The target is a bacterial RelE/StbE replicon stabilization toxin, and the binder is a 123-residue nanobody.

Target sequence: MSKDNTHKITWTNKAQKDLRKIPINNVKQILIKIDELEHPRNKWSKKIEKLAKHQYDYRMRVGNYRVMFDLNKTAKIVHIEKIGKRDGNTY

Starting nanobody: QVQLVESGGGLVQAGGSLRLSCAASGSGFYPVRAGWYRQAPGKERELVAAIRGNGGINYADSVKGRFTISRDNAKNTVYLQMNSLKPEDTAVYYCNFKVWRLGSPRISKGAYWGKGTPVTVSS

The two are predicted to dock like this:
């Protein structure tokens, strides 16, 4: 069996609605980065932060956008929870 | 719906060159990987070259240094420049696109294949 540690990407309804509000060039970049999550690494890039005491496991930066996701290594699932813009929601 | 149109195959003398093209058309999809596979009679389909959305490129060892993959993101088109062709390169060449589809209400992954374009390299 040649498939090793490939994870399935799943999406909340919220995350799907969030994507539809985002300009197409940003959607393209976000989807490329999400595709890379299918192959989890022992060391995440500096753009991915593990969140402590939070309802989501991780936050990934893509330009001015943030992708919130959960990782289940046992089930091999990456669950995309929401996608938001950094600006006014950060401060 | 994604439709793939391949072109550029044909007959060529050993040592010659060909350039394959594959254009993906349709709406509501976002490519994350594109590439070329080939299948000679009696053999399994094998990867020739692939290019990822982040720009990462993979080649089969048998074509390194002779083949070059490139992509035009604006046209959703992938190219394979095939130089120094050998009779062993004779095969049907298939393009492949892996995409995200933003269907309503569901986002999903899709993999799409061209019908194939024959390449024959004569001695």
């Amino acid at each position: 069996m040649s498939k090793d540690n490939t994870h399935k990407i799943t999406w909340t309804n919220k995350a799907q609605k969030d994507l539809r509000k985002i300009p197409i060039n940003n959607v393209k970049q976000i989807l490329i980065k999400i595709d890379e999550l299918e192959h989890p690494r022992n060391k995440w890039s500096k753009k991915i932060e593990k969140l402590a005491k939070h309802q989501y496991d991780y936050r990934m930066r893509v330009g001015n956008y943030r992708v919130m996701f959960d990782l289940n290594k046992t089930a091999k699932i990456v669950h995309i929870e929401k996608i938001g813009k950094r600006d006014g929601n950060t401060y | 719906q994604v439709q793939l149109v391949e072109s550029g195959g044909g007959l060529v003398q050993a040592g010659g060159s060909l350039r394959l093209s594959c254009a993906a058309s349709g709406s509501g999809f976002y490519p994350v990987r594109a590439g070329w596979y080939r299948q000679a009679p009696g053999k399994e389909r094998e990867l020739v070259a692939a290019i990822r959305g982040n720009g990462g490129i993979n080649y089969a060892d048998s074509v390194k240094g002779r083949f070059t993959i490139s992509r035009d993101n604006a046209k959703n088109t992938v190219y394979l420049q095939m130089n120094s062709l050998k009779p062993e390169d004779t095969a049907v060449y298939y393009c492949n696109f892996k995409v995200w589809r933003l269907g309503s209400p569901r986002i999903s992954k899709g993999a799409y294949w061209g019908k194939g374009t024959p390449v024959t390299v004569s001695s």

The site is mostly helical, taking in the target's Gln16, Leu19, Arg20, Ile24, Val27, Lys28, Leu31, Ile32, Asp35, Glu36 and Glu38, along with the strand residues Ile9 and Trp11. Numbering is sequential along each chain and follows no antibody scheme.

All structures here are modeled, so every effect on binding is a prediction, not a measurement. Each round mutates the nanobody's baseline, the best design up to that point.

## Round 1: Ala34→Gln

Ala34, in CDR1, makes no lasting contact with the target. Judged against the baseline, the variant's predicted hold is neither firmer nor looser. Glutamine finds no partner either, which probably explains the indifference. Alanine stays.

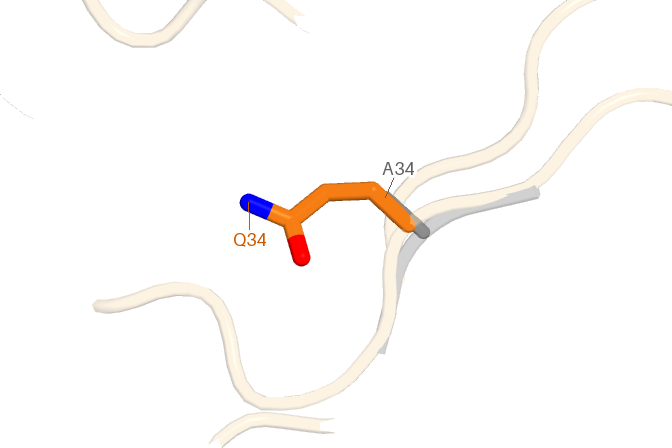
Ala34→Gln, with no target residue near enough to draw; in close-ups the old side chain is gray, the new one orange and target residues blue. Only one of the repeated predictions is pictured each time, with dashes for its possible hydrogen bonds; the discussion ignores those that don't recur across predictions.

## Round 2: Val32→His

Val32, in CDR1, rests against the target's Ile32 and Asp35. The predicted outcome of placing histidine here is a loss of binding. The variant cannot be placed reliably on the target. A larger, more polar ring may fit poorly where compact valine meets isoleucine. Valine stays.

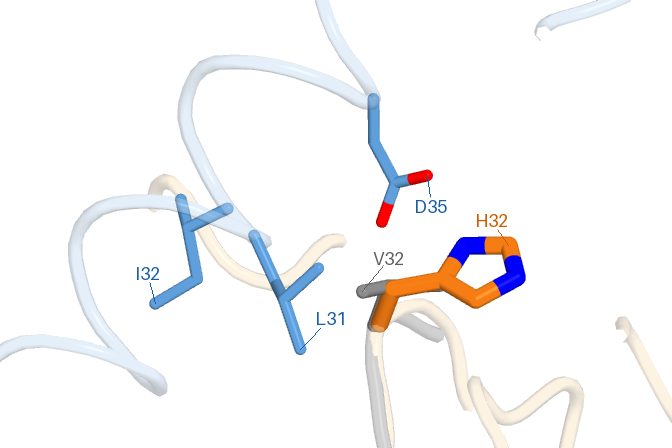
Val32→His beside the target's Leu31, Ile32 and Asp35.

## Round 3: Gly53→Met

Gly53, in CDR2, only grazes the target's Ile32. With methionine, the prediction is essentially unchanged affinity. The new side chain settles against Ile32, so there appears to be room for it, but the added hydrophobic contact brings no clear benefit. Glycine is kept.

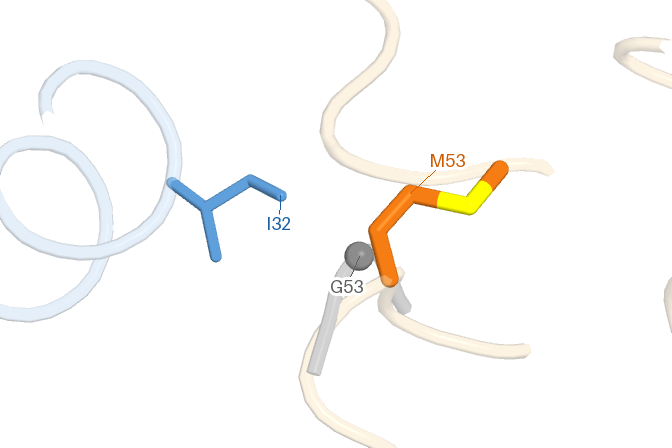
Gly53→Met beside the target's Ile32.

## Round 4: Arg106→Tyr

The binder is changed at Arg106, a CDR3 residue that brushes the target's Gln16 and Arg20. No net effect on computed binding follows. Tyrosine touches the same residues just as lightly, suggesting a peripheral position. The baseline stands.

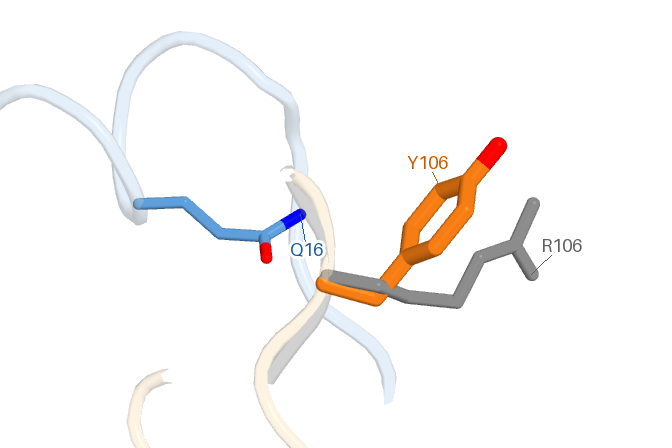
Arg106→Tyr near the target's Gln16.

## Round 5: Tyr30→Gly

Tyr30, in CDR1, lies across the target's Ile24, Val27, Lys28 and Leu31. Against the baseline, the glycine variant's predicted hold is looser, and no dependable binding mode emerges. Removing the whole side chain probably uncovers this largely hydrophobic patch and may also make the loop more mobile. The mutation is dropped.

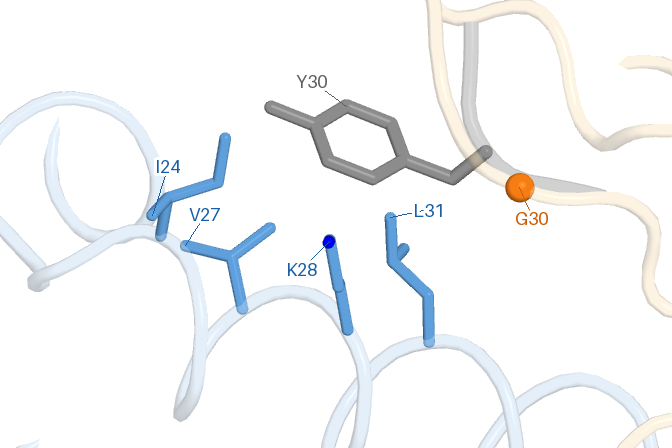
Tyr30→Gly laid onto the earlier design's pose, with the target's Ile24, Val27, Lys28 and Leu31.

## Round 6: Gly53→Lys

Gly53, at the edge of the target's Ile32, now becomes lysine. The expected outcome is weaker binding, and the model settles on no clear pose. Since the similarly long methionine is tolerated, the likely problem is a charge beside a hydrophobic residue. Glycine again stays.

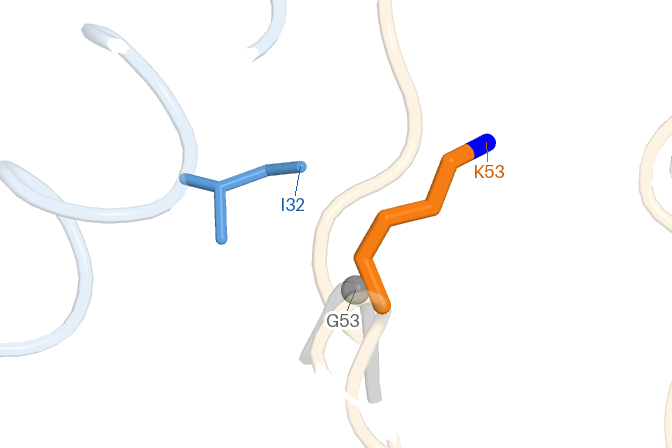
Gly53→Lys beside the target's Ile32.

## Round 7: Ser104→Pro

Ser104, in CDR3, has no persistent partner on the target. With proline, the prediction is a gain of affinity. Proline forms no firm contact either, and the binder's Gly103 loses its backbone hydrogen bond to the target's Arg20. The contacts do not explain the gain, though proline may favor a useful loop shape. This variant becomes the baseline.

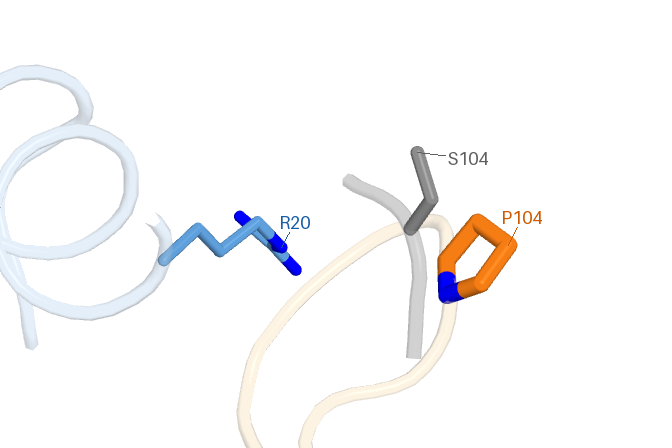
Ser104→Pro near the target's Arg20.

## Round 8: Pro105→Thr

The next change is at Pro105, which skims the target's Gln16. Modeled binding comes out about the same. Threonine lightly touches both Gln16 and Arg20, and the backbone hydrogen bond to Arg20, made in this baseline by the binder's Leu102, returns to Gly103. The loop seems able to meet that arginine in either way. Proline is retained.

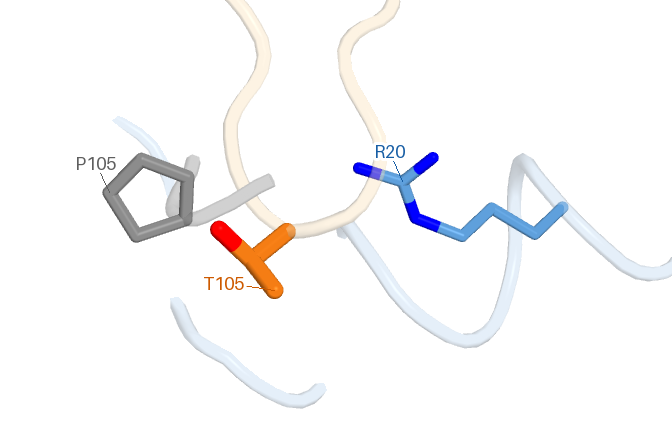
Pro105→Thr near the target's Arg20.

## Round 9: Lys109→Arg + Ala111→Pro

In CDR3, Lys109 forms salt bridges with the target's Asp35 and Glu38, while Ala111 has no regular contact. Compared with the baseline, the variant's predicted hold is far looser, and its position on the target is uncertain. Arginine keeps the charge but changes its geometry, and proline could distort the base of the loop. Either may be responsible, and neither is kept.

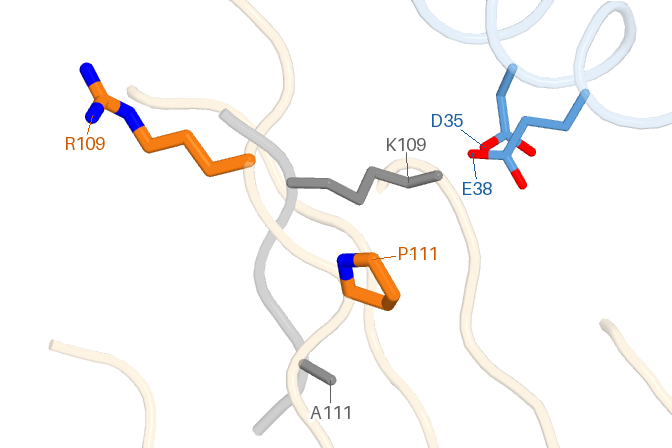
Lys109→Arg + Ala111→Pro, with the target's Asp35 and Glu38.

## Round 10: Ile107→Thr

Ile107, in CDR3, nestles against the target's Trp11 and Gln16, and its backbone hydrogen-bonds to Gln16. The computed outcome for binding is a loss. Threonine keeps the Trp11 contact and the backbone bond, but trades packing against Gln16 for another hydrogen bond to it. The binder's Leu102 also loses its bond to the target's Arg20. The polar contact apparently cannot replace the lost hydrophobic bulk, so isoleucine stays.

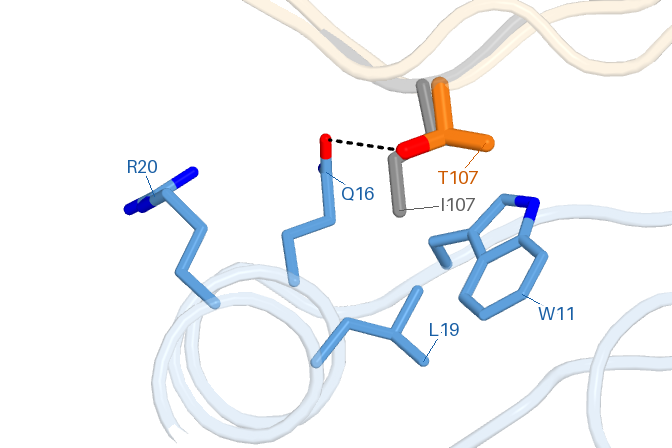
Ile107→Thr with the target's Trp11, Gln16, Leu19 and Arg20.

## Round 11: Trp100→Ser + Leu102→Glu

The binder's Trp100 covers the target's Ile9, Trp11 and Leu31 and hydrogen-bonds to the Leu31 backbone. Leu102, also in CDR3, bonds through its own backbone to the target's Arg20. The prediction for the pair is a large loss of affinity, with no trustworthy pose. Removing a broad ring and introducing a charge could each spoil this hydrophobic region, and their effects cannot be separated. Both are discarded.

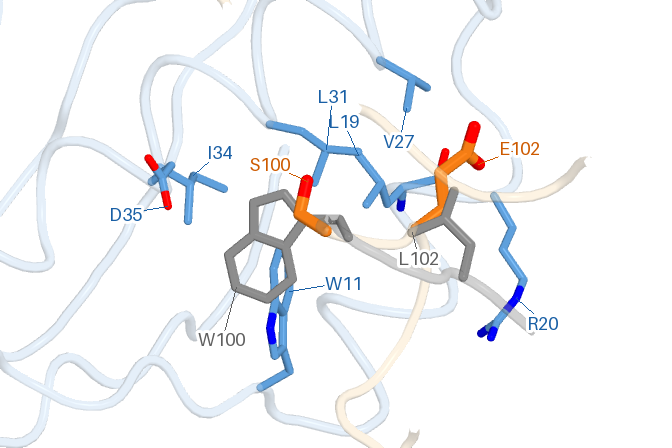
Trp100→Ser + Leu102→Glu laid onto the earlier design's pose, with the target's Trp11, Leu19, Arg20, Val27, Leu31, Ile34 and Asp35.

## Round 12: Gly56→Arg

The binder is changed at Gly56, a CDR2 residue that does not engage the target. No net effect on predicted binding follows. The new arginine comes close to the target's Arg41, and the like charges may be tolerated because both side chains are flexible. The baseline is unchanged.

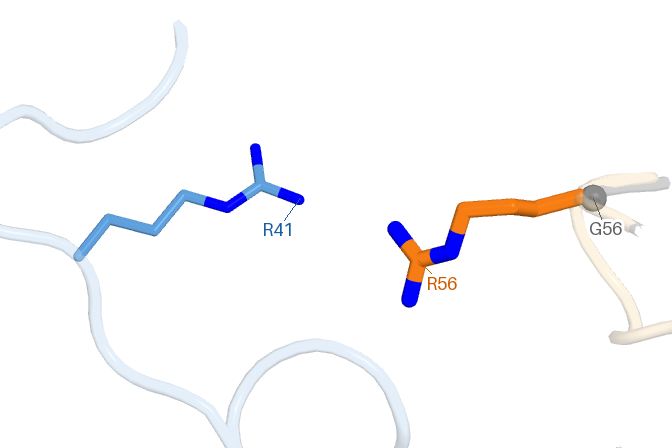
Gly56→Arg near the target's Arg41.

## Round 13: Arg33→Thr

Arg33, in CDR1, has no stable contact with the target. Judged against the baseline, the threonine variant's predicted hold is firmer. Threonine has no partner either, and the binder's Trp100 loses its hydrogen bond to the backbone of the target's Leu31. The contacts leave the gain unexplained, though shedding a positive charge may help indirectly. The mutation is carried forward.

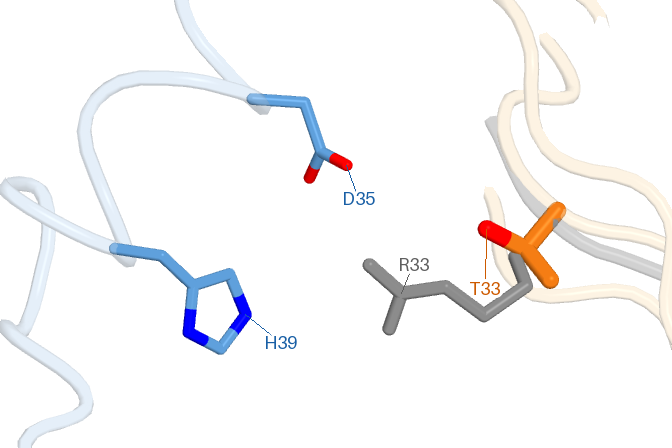
Arg33→Thr with the target's Asp35 and His39.

## Round 14: Tyr30→Val + Thr33→Tyr

The binder's Tyr30 spans the target's Ile24, Val27, Lys28 and Leu31, while Thr33 makes no lasting contact. The modeled outcome for binding is an improvement. Val30 reaches only Lys28 and Leu31, and Tyr33 stays unengaged. The binder's Leu102 leaves the target's Leu19 and gains Val27, while Lys109 now also lies against the target's Glu38.

Valine may supply the hydrophobic cover that glycine lacks while letting CDR3 settle differently, but neither mutation can be credited alone. Both enter the baseline.

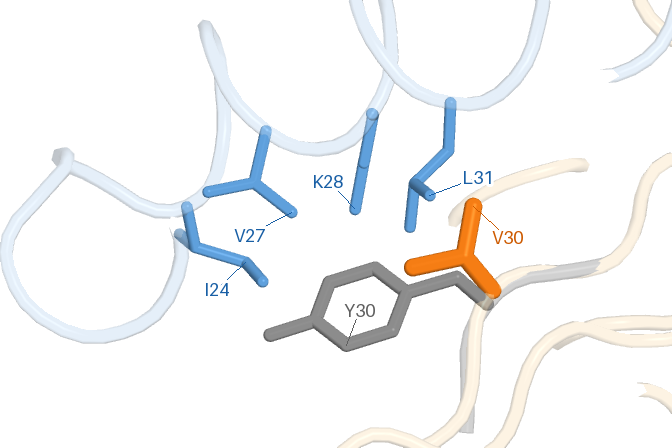
Tyr30→Val with the target's Ile24, Val27, Lys28 and Leu31.

## Round 15: Pro104→Val

In this baseline, Pro104 grazes the target's Arg20. With valine, predicted affinity is about level. Valine touches Arg20 just as faintly, the binder's Pro105 gains a backbone hydrogen bond to it, and Lys109 loses its packing against the target's Glu38. These shifts may cancel, and the proline ring seems dispensable here. Pro104 remains in the baseline.

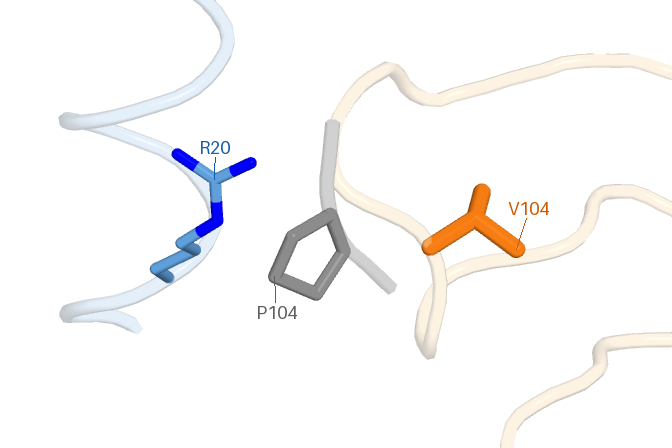
Pro104→Val near the target's Arg20.

## Round 16: Ile107→Glu

The binder is changed at Ile107, which now sits against the target's Trp11, Gln16 and Leu19 and keeps its backbone bond to Gln16. A severe impairment of computed binding follows. Glutamate retains that bond and the Leu19 contact but no longer packs with Trp11 or Gln16.

Elsewhere, the binder's Val30 and Leu102 lose the target's Leu31 and Val27, respectively. Trp100 switches its hydrogen bond from the target's Asp35 to the Leu31 backbone, and Pro105 gains one to Arg20. A charge in this hydrophobic spot probably unsettles the wider interface. Isoleucine stays.

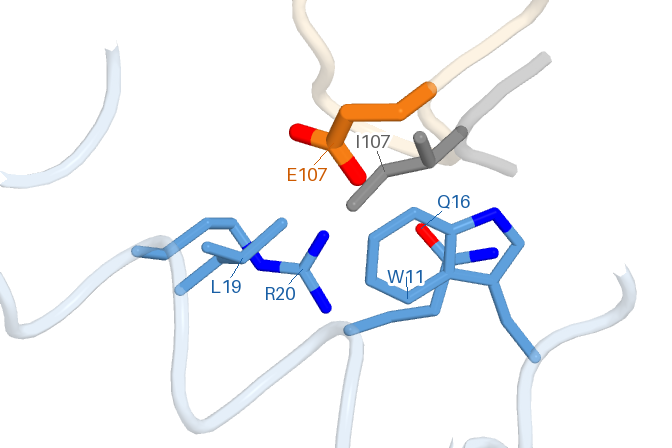
Ile107→Glu with the target's Trp11, Gln16, Leu19 and Arg20.

## Round 17: Arg101→Asn + Ile107→Thr

Arg101, in CDR3, has no consistent partner, while Ile107 meets the target's Trp11, Gln16 and Leu19. Against the baseline, the variant's predicted hold is much looser. Asn101 is also unengaged, and Thr107 keeps only Trp11, losing even the backbone bond to Gln16.

The binder's Arg52 picks up the target's His39 and Val30 picks up its Ile32, but Leu102 and Lys109 lose their packing with the target's Val27 and Glu38, respectively. Threonine probably contributes, given round 10, but the baseline has since changed, so the share due to Asn101 is unknown. Neither is kept.

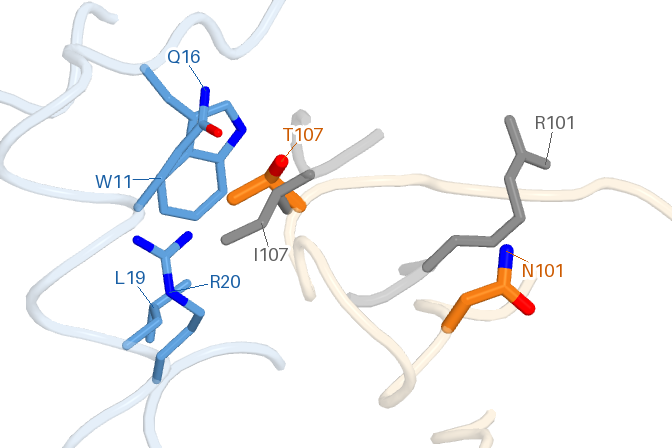
Arg101→Asn + Ile107→Thr, with the target's Trp11, Gln16, Leu19 and Arg20.

## Round 18: Pro104→Arg + Ile107→Ala

The binder's Pro104 brushes the target's Arg20, and Ile107 lies among its Trp11, Gln16 and Leu19. The predicted outcome for binding is a large loss. Arg104 finds no partner, and Ala107 keeps only the backbone bond to Gln16. The binder's Pro105 gains a backbone bond to Arg20, while Trp100 loses its bond to the target's Asp35 and Lys109 its packing with Glu38. Shrinking position 107 is a plausible cause, although arginine may contribute. The baseline stands.

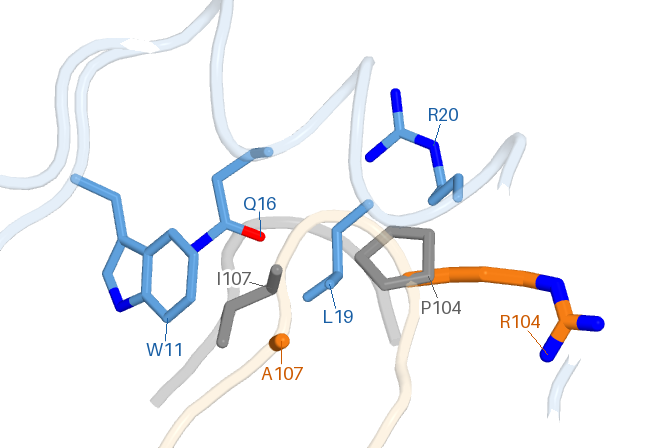
Pro104→Arg + Ile107→Ala, with the target's Trp11, Gln16, Leu19 and Arg20.

## The resulting design

The best design comes from round 14 and differs from the start by Tyr30→Val + Arg33→Tyr + Ser104→Pro. It is predicted to bind far better than the starting nanobody, with moderate confidence in the modeled interface.

Final nanobody: QVQLVESGGGLVQAGGSLRLSCAASGSGFVPVYAGWYRQAPGKERELVAAIRGNGGINYADSVKGRFTISRDNAKNTVYLQMNSLKPEDTAVYYCNFKVWRLGPPRISKGAYWGKGTPVTVSS

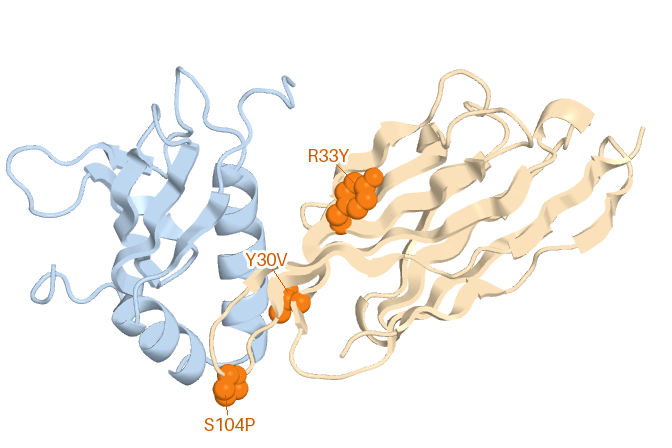
The final complex, with the target pale blue, the binder pale orange and side chains that differ from the start as orange spheres.

## What the target wants

The predictions favor hydrophobic cover from CDR3, with polar contacts around it. The clearest case is the binder's Ile107, against the target's Trp11, Gln16 and Leu19, where every variant with a smaller or charged residue fares worse. Trp100 lays a large ring over the target's Ile9, Trp11 and Leu31 and hydrogen-bonds to Asp35. Leu102 covers the target's Val27 and Leu31 and bonds through its backbone to Arg20, while Lys109 pairs with the acidic Asp35 and Glu38. Trp100, Leu102 and Lys109 look worth keeping, though each is tested only in a double mutant.

In CDR1, the predictions favor compact hydrophobic residues: Val30 against the target's Lys28 and Leu31, and Val32 against its Ile32 and Asp35. In CDR2, Asn54 hydrogen-bonds to the target's Glu36 but is untested. Binder positions 34, 56, 105 and 106 tolerate the substitutions tried, while 33 and 104 can improve predicted binding without firm contacts of their own.

The models argue against glycine at binder position 30, histidine at 32, lysine at 53, and any loss of hydrophobic bulk at 107, even in exchange for a hydrogen bond.